A binder for the dynein light chain of Trichuris faces a mixed surface. The site combines strands bearing aliphatic and aromatic side chains with a helix rich in charged ones. Covering nonpolar groups is generally favorable, but any polar group that loses its water needs a new partner.

Target sequence: MPKEAFIKIVDMPENMRQRAVDLAKEALEKFEVEREMASYLKKGFEQTFGPTWHCIVGRQFSSYVTHENGSYIYFYLGKEAWLLFKSA

The starting design is a minibinder of 94 residues: MSDKIRIRTITFFDDDNKELKREKVNTIREALLAIVDYLEEGKKFDSAELETEEGETGQISVSSDGKSAALYLEGKVVWIPISSKEAVENYKFN

Computed backbone of the complex, before any changes:
Amino acid sequence: MPKEAFIKIVDMPENMRQRAVDLAKEALEKFEVEREMASYLKKGFEQTFGPTWHCIVGRQFSSYVTHENGSYIYFYLGKEAWLLFKSA
Amino acid sequence: MSDKIRIRTITFFDDDNKELKREKVNTIREALLAIVDYLEEGKKFDSAELETEEGETGQISVSSDGKSAALYLEGKVVWIPISSKEAVENYKFN
């Protein structure tokens, strides 16, 4: 079981960060496929904060995206890297 | 991200992770055009998955307005406008 998230890059309020990590922990318990984990996190985030969010779960990766101010987090949890952002 | 990556399939999934459609496509551009076709038919999906000829799995997340996509493949996430077939045809991958 994952113990702790390691936030690498963040531009996001603390309450939103905590929601993202909590959903990621739930996703790890429910799914083994990275696409399904990403879908779960995106869906849960959109239910709480509205559309439109993007989530990618994979191995360590670089990203070339634009995002709205206050709407970006990249973190490690479990064996995965998690990217969650709202596009501009 | 290179348009030279050889793709085998794109698969569309609903929000319960159920497969909606699978198509043979040969390039990333063809995969994006398949998404545009799917959306222009008035259909919806939650996510799509690419499989390369080498067996790597990529992921695509489309905005709710259908105009933009985040593509994860080959250790990169890139942001791509997909508002029309013309936008996809004219997109410069490098």
């Amino acid at each position: 079981m994952p113990k702790e998230a390691f936030i690498k890059i963040v531009d996001m309020p603390e309450n939103m960060r905590q929601r993202a990590v909590d959903l990621a922990k739930e996703a790890l318990e429910k799914f083994e496929v990275e696409r399904e984990m990403a879908s779960y996190l995106k869906k849960g985030f959109e239910q709480t904060f509205g559309p439109t969010w993007h989530c990618i779960v994979g191995r360590q990766f670089s990203s070339y995206v634009t995002h709205e101010n206050g709407s970006y987090i990249y973190f490690y949890l479990g064996k995965e890297a998690w990217l969650l952002f709202k596009s501009a | 991200m290179s348009d030279k990556i050889r793709i085998r399939t794109i698969t569309f999934f609903d929000d319960d992770n159920k497969e909606l459609k699978r198509e043979k496509v040969n390039t990333i551009r063809e995969a994006l055009l398949a998404i545009v076709d799917y959306l222009e038919e008035g259909k919806k999906f939650d996510s799509a998955e690419l499989e390369t000829e080498e067996g790597e799995t990529g992921q695509i997340s489309v905005s709710s307005d259908g105009k933009s996509a985040a593509l994860y493949l080959e250790g990169k996430v890139v942001w791509i406008p997909i508002s029309s077939k013309e936008a996809v045809e004219n997109y410069k991958f490098n």

Structures and effects on binding alike come from a computational model's assessment of the interface, and none is measured. Each variant is made from the baseline, meaning the best design so far, and compared with it. Changes are always in the binder.

## V77Q on strand 6

The binder's V77 nestles among target residues I56, F61, S63 and L83, while its backbone hydrogen-bonds to the target backbone at S62 and Y64. With glutamine here, the design is expected to be a much weaker binder, and the model cannot place it reliably. The likely cause is the cost of burying a polar amide in largely hydrophobic surroundings.

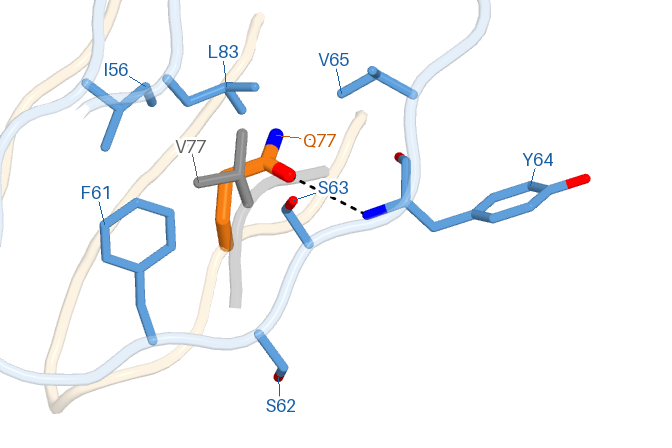
V77Q is shown with the old side chain in gray, the new in orange and target residues, including I56, F61 and L83, in blue. Throughout, dashed lines are the polar contacts of just the one model drawn; a bond that most other predictions lack is treated as absent in the text.

## A87S in helix 2

The binder's A87 makes no steady contact with the target. Serine leaves the expected binding about the same. It too stays clear of the target, and although the binder's W79 loses contact with target H54, this seems to matter little. The baseline keeps alanine.

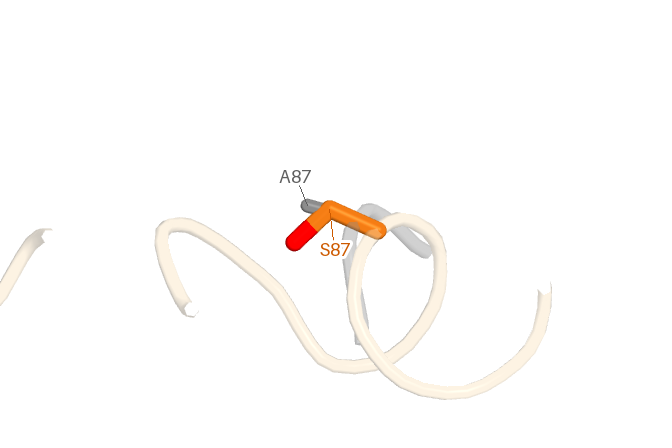
A87S is shown with no target residue near enough to draw.

## S64A in a loop

This change removes the hydroxyl from binder S64, a hydrogen-bond partner of target T52. The variant is expected to be neither a stronger nor a weaker binder, and is not kept. Alanine still rests against T52, while binder A70 loses contact with target F85. The hydrogen bond appears dispensable, perhaps because water can replace it.

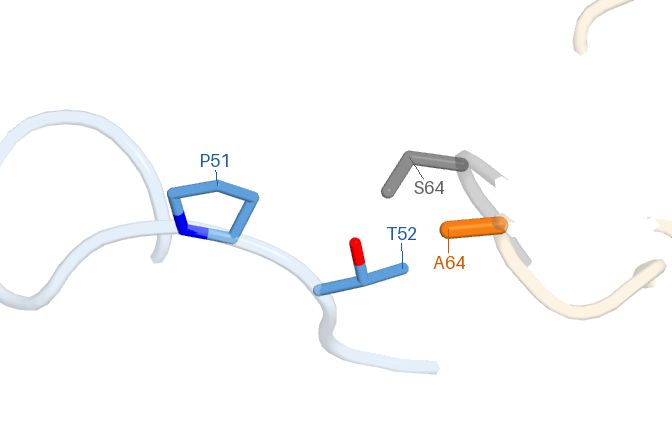
S64A is shown beside target P51 and T52.

## Q59D on strand 4

Binder Q59 lies against target R35 and hydrogen-bonds to the backbone of target V57. Aspartate is expected to make a far weaker binder, with no dependable bound arrangement. An acid near arginine might look attractive, but aspartate is shorter and lacks the amide's hydrogen-bond donor, so it probably leaves a poorly satisfied charge beside the target's strand.

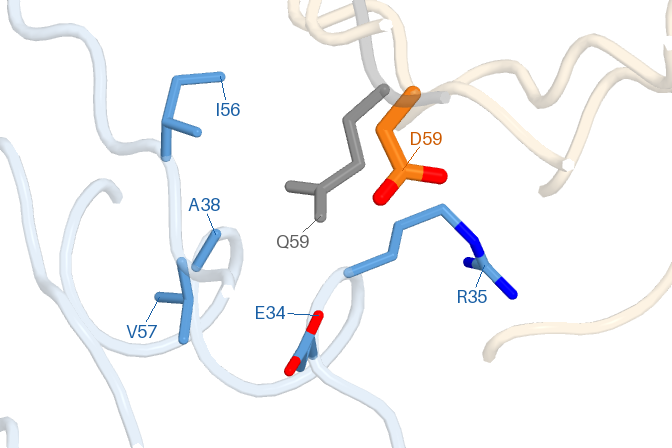
Q59D is shown with target residues including R35, I56 and V57.

## F13Y on strand 1

The ring of binder F13 leans on target R35, and tyrosine adds a hydroxyl to it. An about equally strong binder is expected. The new ring meets R35 as the old one does, suggesting that the hydroxyl neither helps nor obstructs. Phenylalanine stays.

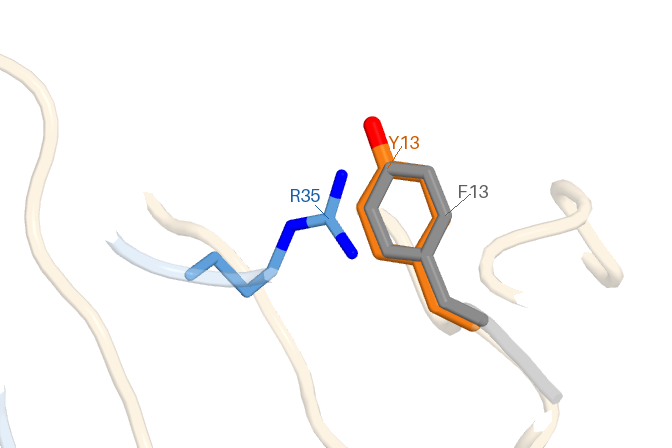
F13Y is shown next to target R35.

## F12L, I60V, E74D and A87S

These changes fall in the binder's strand 1, strand 4, a loop and helix 2, at positions without steady target contact. Together they are expected to give a stronger binder, and all four enter the baseline. The new residues also lack steady contacts, so the interface does not explain the gain. A87S alone is neutral, and no single change can take the credit.

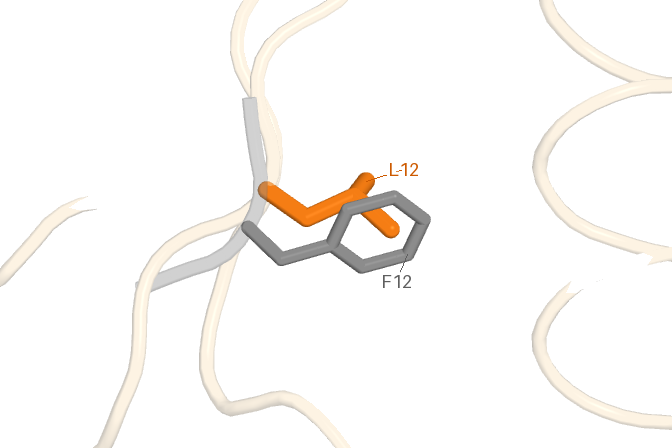
F12L is shown without target residues, as none lies close enough.

## A70D on strand 5

Binder A70 only grazes target F85. The aspartate variant is expected to be a much weaker binder, and no convincing complex emerges. A larger, charged side chain probably has to shed water beside that aromatic ring with little compensation. Even a lightly touching residue can thus have strict requirements.

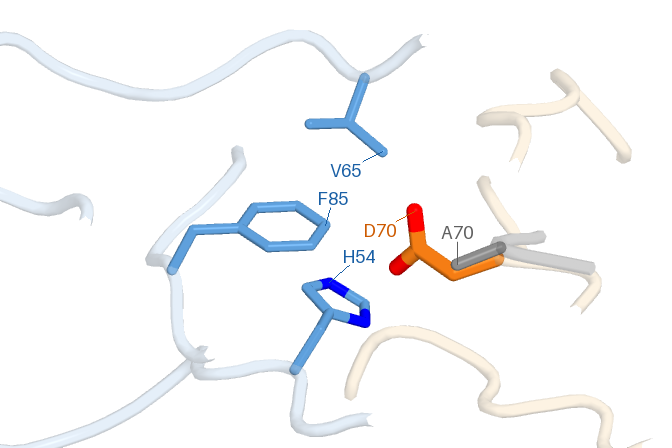
A70D is shown with target H54, V65 and F85.

## E49F on strand 3

Binder E49 lies along target R35 and forms a salt bridge with it. Substituting phenylalanine gives what is expected to be a far weaker binder, whose position on the target is uncertain. Aromatic rings can stack on arginine, but here a ring apparently cannot replace the charge pair, and its bulk may add to the problem.

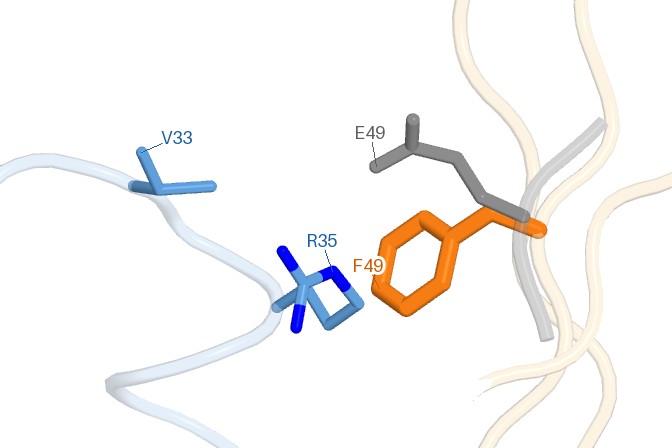
E49F is shown near target V33 and R35.

## W79F on strand 6

Binder W79 spreads over target H54, V65, F85 and S87, and shares a backbone hydrogen bond with target Y64. With phenylalanine, expected binding is essentially unchanged. The smaller ring keeps V65, F85 and S87 but gives up the H54 and Y64 interactions, while binder A70 now meets H54. A single aromatic ring seems sufficient, though the baseline retains tryptophan.

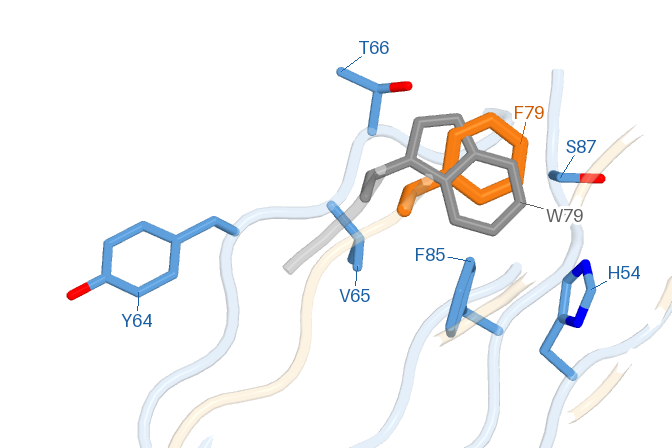
W79F is shown among target residues including H54, V65, F85 and S87.

## Y72L on strand 5

Binder Y72 touches target I56, G58 and F61 and hydrogen-bonds to the backbone of target R59. The leucine variant is expected to be a much stronger binder and becomes the baseline.

Leucine keeps only I56 and F61. Elsewhere, binder Q59 trades contact with target R35 for I56, and binder S61 and V62 gain backbone hydrogen bonds to target H54 and K42, respectively. Hydrogen bonds from binder loops to target K43 and T52 disappear. A plausible reading is that leucine fits the hydrophobic patch more compactly, letting the neighboring strand settle against the target.

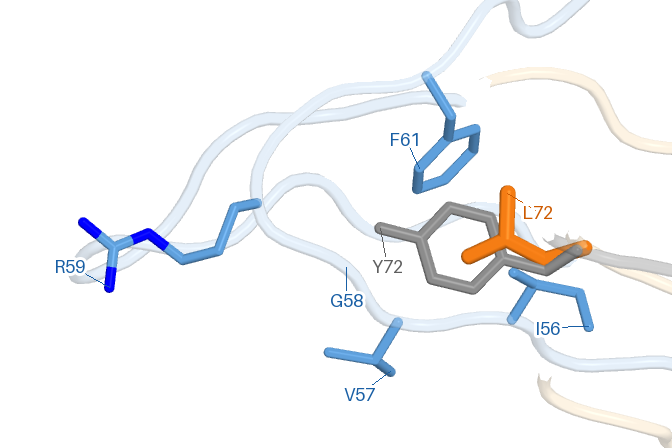
Y72L is shown with target I56, V57, G58, R59 and F61.

## L72T on strand 5

Threonine now replaces the binder leucine that rests on target I56 and F61. A far weaker binder is expected, and the model finds no trustworthy placement. Being shorter, polar and branched next to the backbone, threonine probably covers the patch poorly. Leucine remains.

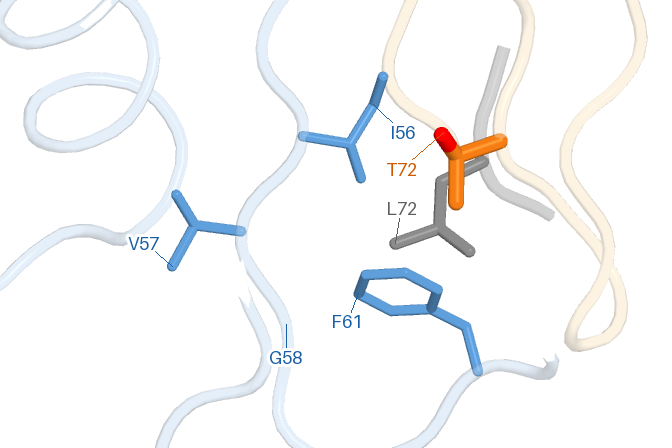
L72T is shown facing target I56, V57, G58 and F61.

## A48N, E49R, S61N and V77I

In the baseline, binder A48 brushes target R35 and binder E49 forms a salt bridge with it. Binder S61 hydrogen-bonds to target H54, and binder V77 sits among target I56, F61, V65 and L83. The combination is expected to be a much weaker binder and yields no reliable complex. Placing arginine opposite R35 is an obvious suspect, but the larger residues at 61 and 77 could also crowd the interface. Their effects cannot be separated.

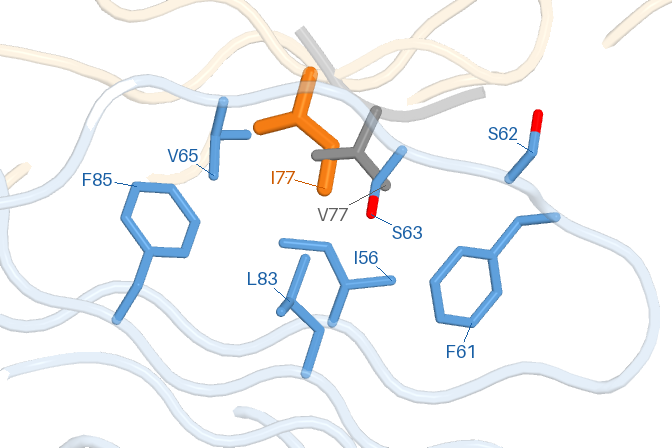
V77I is shown among target residues including I56, F61, V65 and L83.

## I5T, L12F, R22E and L72Y

Of these binder residues, only L72 steadily touches the target, at I56 and F61. Expected binding is far weaker for this variant. The restored tyrosine regains target G58 and the R59 backbone, and strand 6 gains contacts with target Y64, but binder Q59 loses target I56 and binder V62 loses its bond to target K42. This partly reverses the effects of Y72L, so tyrosine is a likely contributor, although the other changes may matter too.

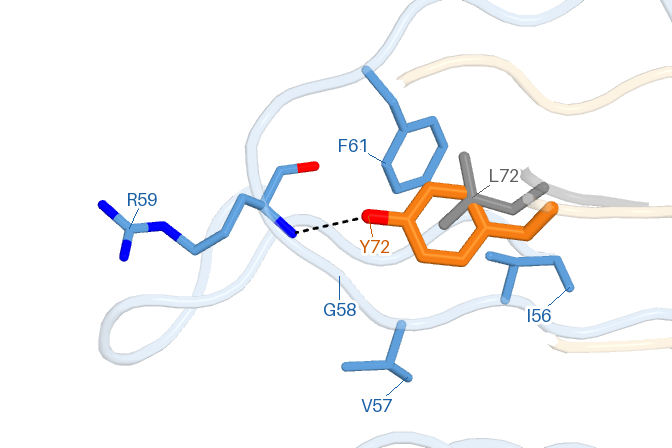
L72Y is shown with target residues including I56, G58, R59 and F61.

## D15I in a loop

Binder D15 has only marginal contact with target K43. Isoleucine is expected to give a binder of similar strength, and is not adopted. It lies against K43, while binder W79 shifts from target S87 to A88. Added nonpolar contact with a flexible lysine seems to be worth little here.

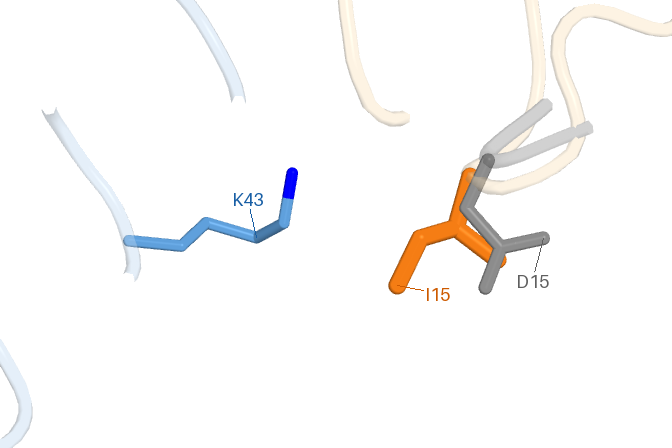
D15I is shown beside target K43.

## N17T, Q59V, D65T and W79I

Binder N17 hydrogen-bonds to target R35 and touches E36, while binder Q59 meets target I56 and bonds to the V57 backbone. Binder D65 skims target T52, and binder W79 contacts target F85 and S87. Changing all four is expected to produce a much weaker binder.

In the modelled complex, binder T17 keeps E36, T65 rests on T52, V59 hardly reaches I56, and I79 meets target V65 and F85. The hydrogen bonds that the old residues make to target R35, V57 and S87 are gone. Their combined loss may explain the result, but no change is isolated.

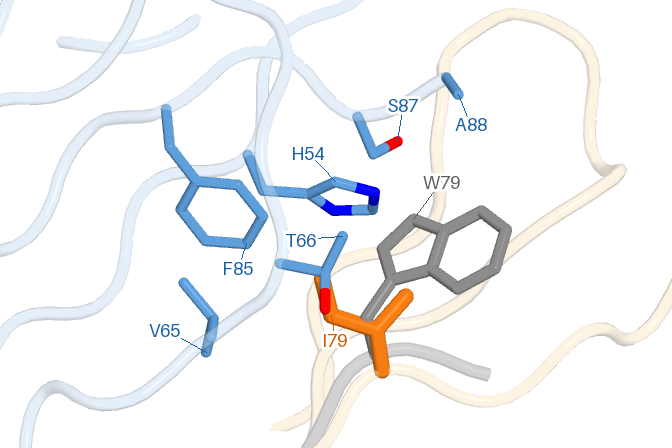
W79I is shown with target residues including V65, F85 and S87.

## D46N, S61P, S68N and A69Q

Binder D46 hydrogen-bonds to target S39 and pairs with the charge of target K43. Binder S61 and S68 both hydrogen-bond to target H54, which binder A69 just reaches. This variant is expected to be a far weaker binder, with no well-defined docking. Proline removes a backbone donor and may distort strand 4, though the lost charge or the extra bulk near H54 could also be responsible.

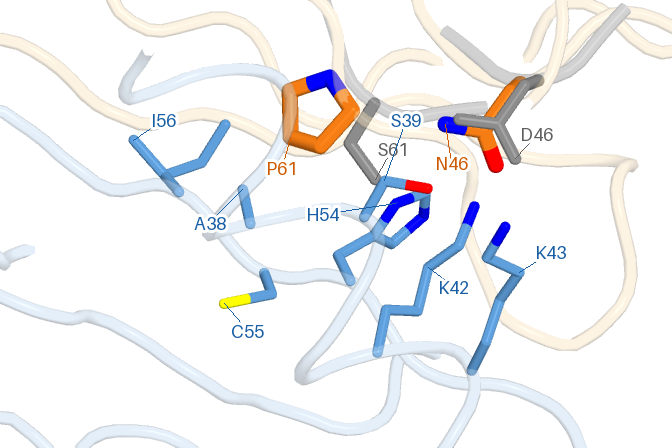
S61P and D46N are laid onto the baseline's pose, with target residues including S39, K42, K43 and H54.

## N17A, A48E, S68A and L72I

Binder N17 and S68 hydrogen-bond to target R35 and H54, respectively. Binder A48 lightly touches R35, and binder L72 covers target I56 and F61. The expectation is a much weaker binder, for which the model offers no credible arrangement. The alanines remove hydrogen-bonding groups, glutamate adds bulk and charge, and isoleucine moves a branch point. Any of these could contribute.

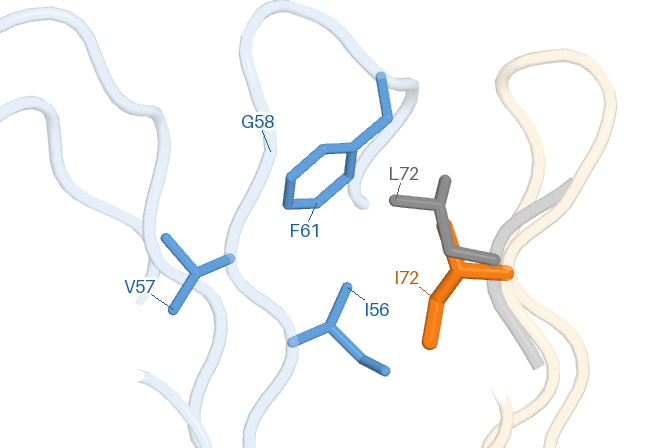
L72I is laid onto the baseline's pose, beside target I56, V57, G58 and F61.

## F45V in a loop

Binder F45 has no lasting contact with the target. With valine, the design is expected to be a stronger binder, and the change is kept. Valine makes no steady contact either, but its neighbor D46 switches its salt bridge from target K43 to K42 and gains a backbone hydrogen bond there. Binder E49 adds close contact with target R35, while binder S47 loses a hydrogen bond to R35 and binder W79 no longer presses against target S87. The benefit is probably indirect, through a repositioned loop.

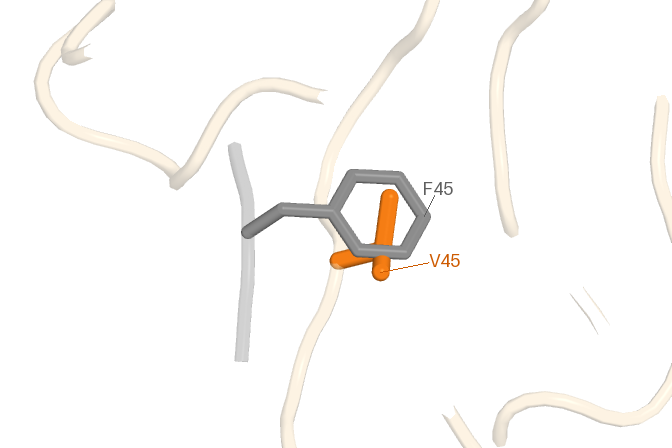
F45V is shown with no target residue within drawing range.

## The resulting design and what the target asks for

The best design overall carries F12L, F45V, I60V, Y72L, E74D and A87S, and is expected to be a much stronger binder than the start, with a confidently predicted interface.

Its sequence is: MSDKIRIRTITLFDDDNKELKREKVNTIREALLAIVDYLEEGKKVDSAELETEEGETGQVSVSSDGKSAALLLDGKVVWIPISSKESVENYKFN

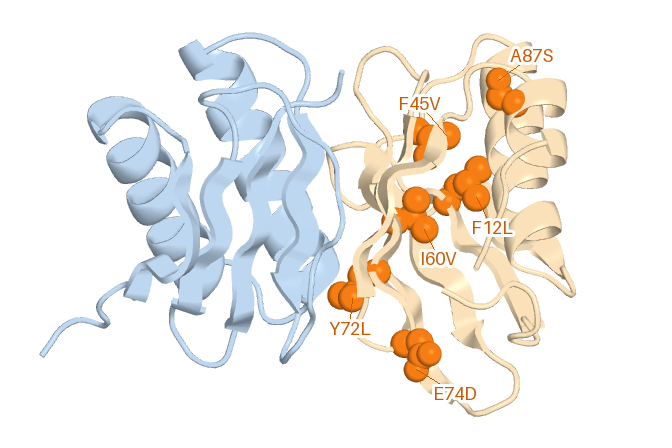
The whole final complex is shown with the target in pale blue, the binder in pale orange and side chains that differ from the start as orange spheres.

The predictions favor a closely fitted nonpolar center, with binder A70, L72 and V77 covering the target surface formed by I56, F61, V65, L83 and F85. Leucine is preferred at 72 over both tyrosine and threonine, while aspartate at 70 and glutamine at 77 are strongly disfavored. Binder position 79, beside target F85, accepts tryptophan or phenylalanine.

Around this center, they favor matched polar groups: glutamate at binder 49 for target R35, and glutamine at binder 59 for the backbone of target V57. Binder D46 engages target S39 and K42, and binder S61 and S68 engage target H54, although these positions are only changed in combination. Backbone hydrogen bonds from binder G75 and V77 to target S62 join the chains along one edge.

Binder positions 13, 15 and 64 tolerate the changes tried, and residues without direct contact, such as 45, can still improve predicted binding. What the predictions discourage is burying polarity in the center or depriving the surrounding polar groups of their matched partners.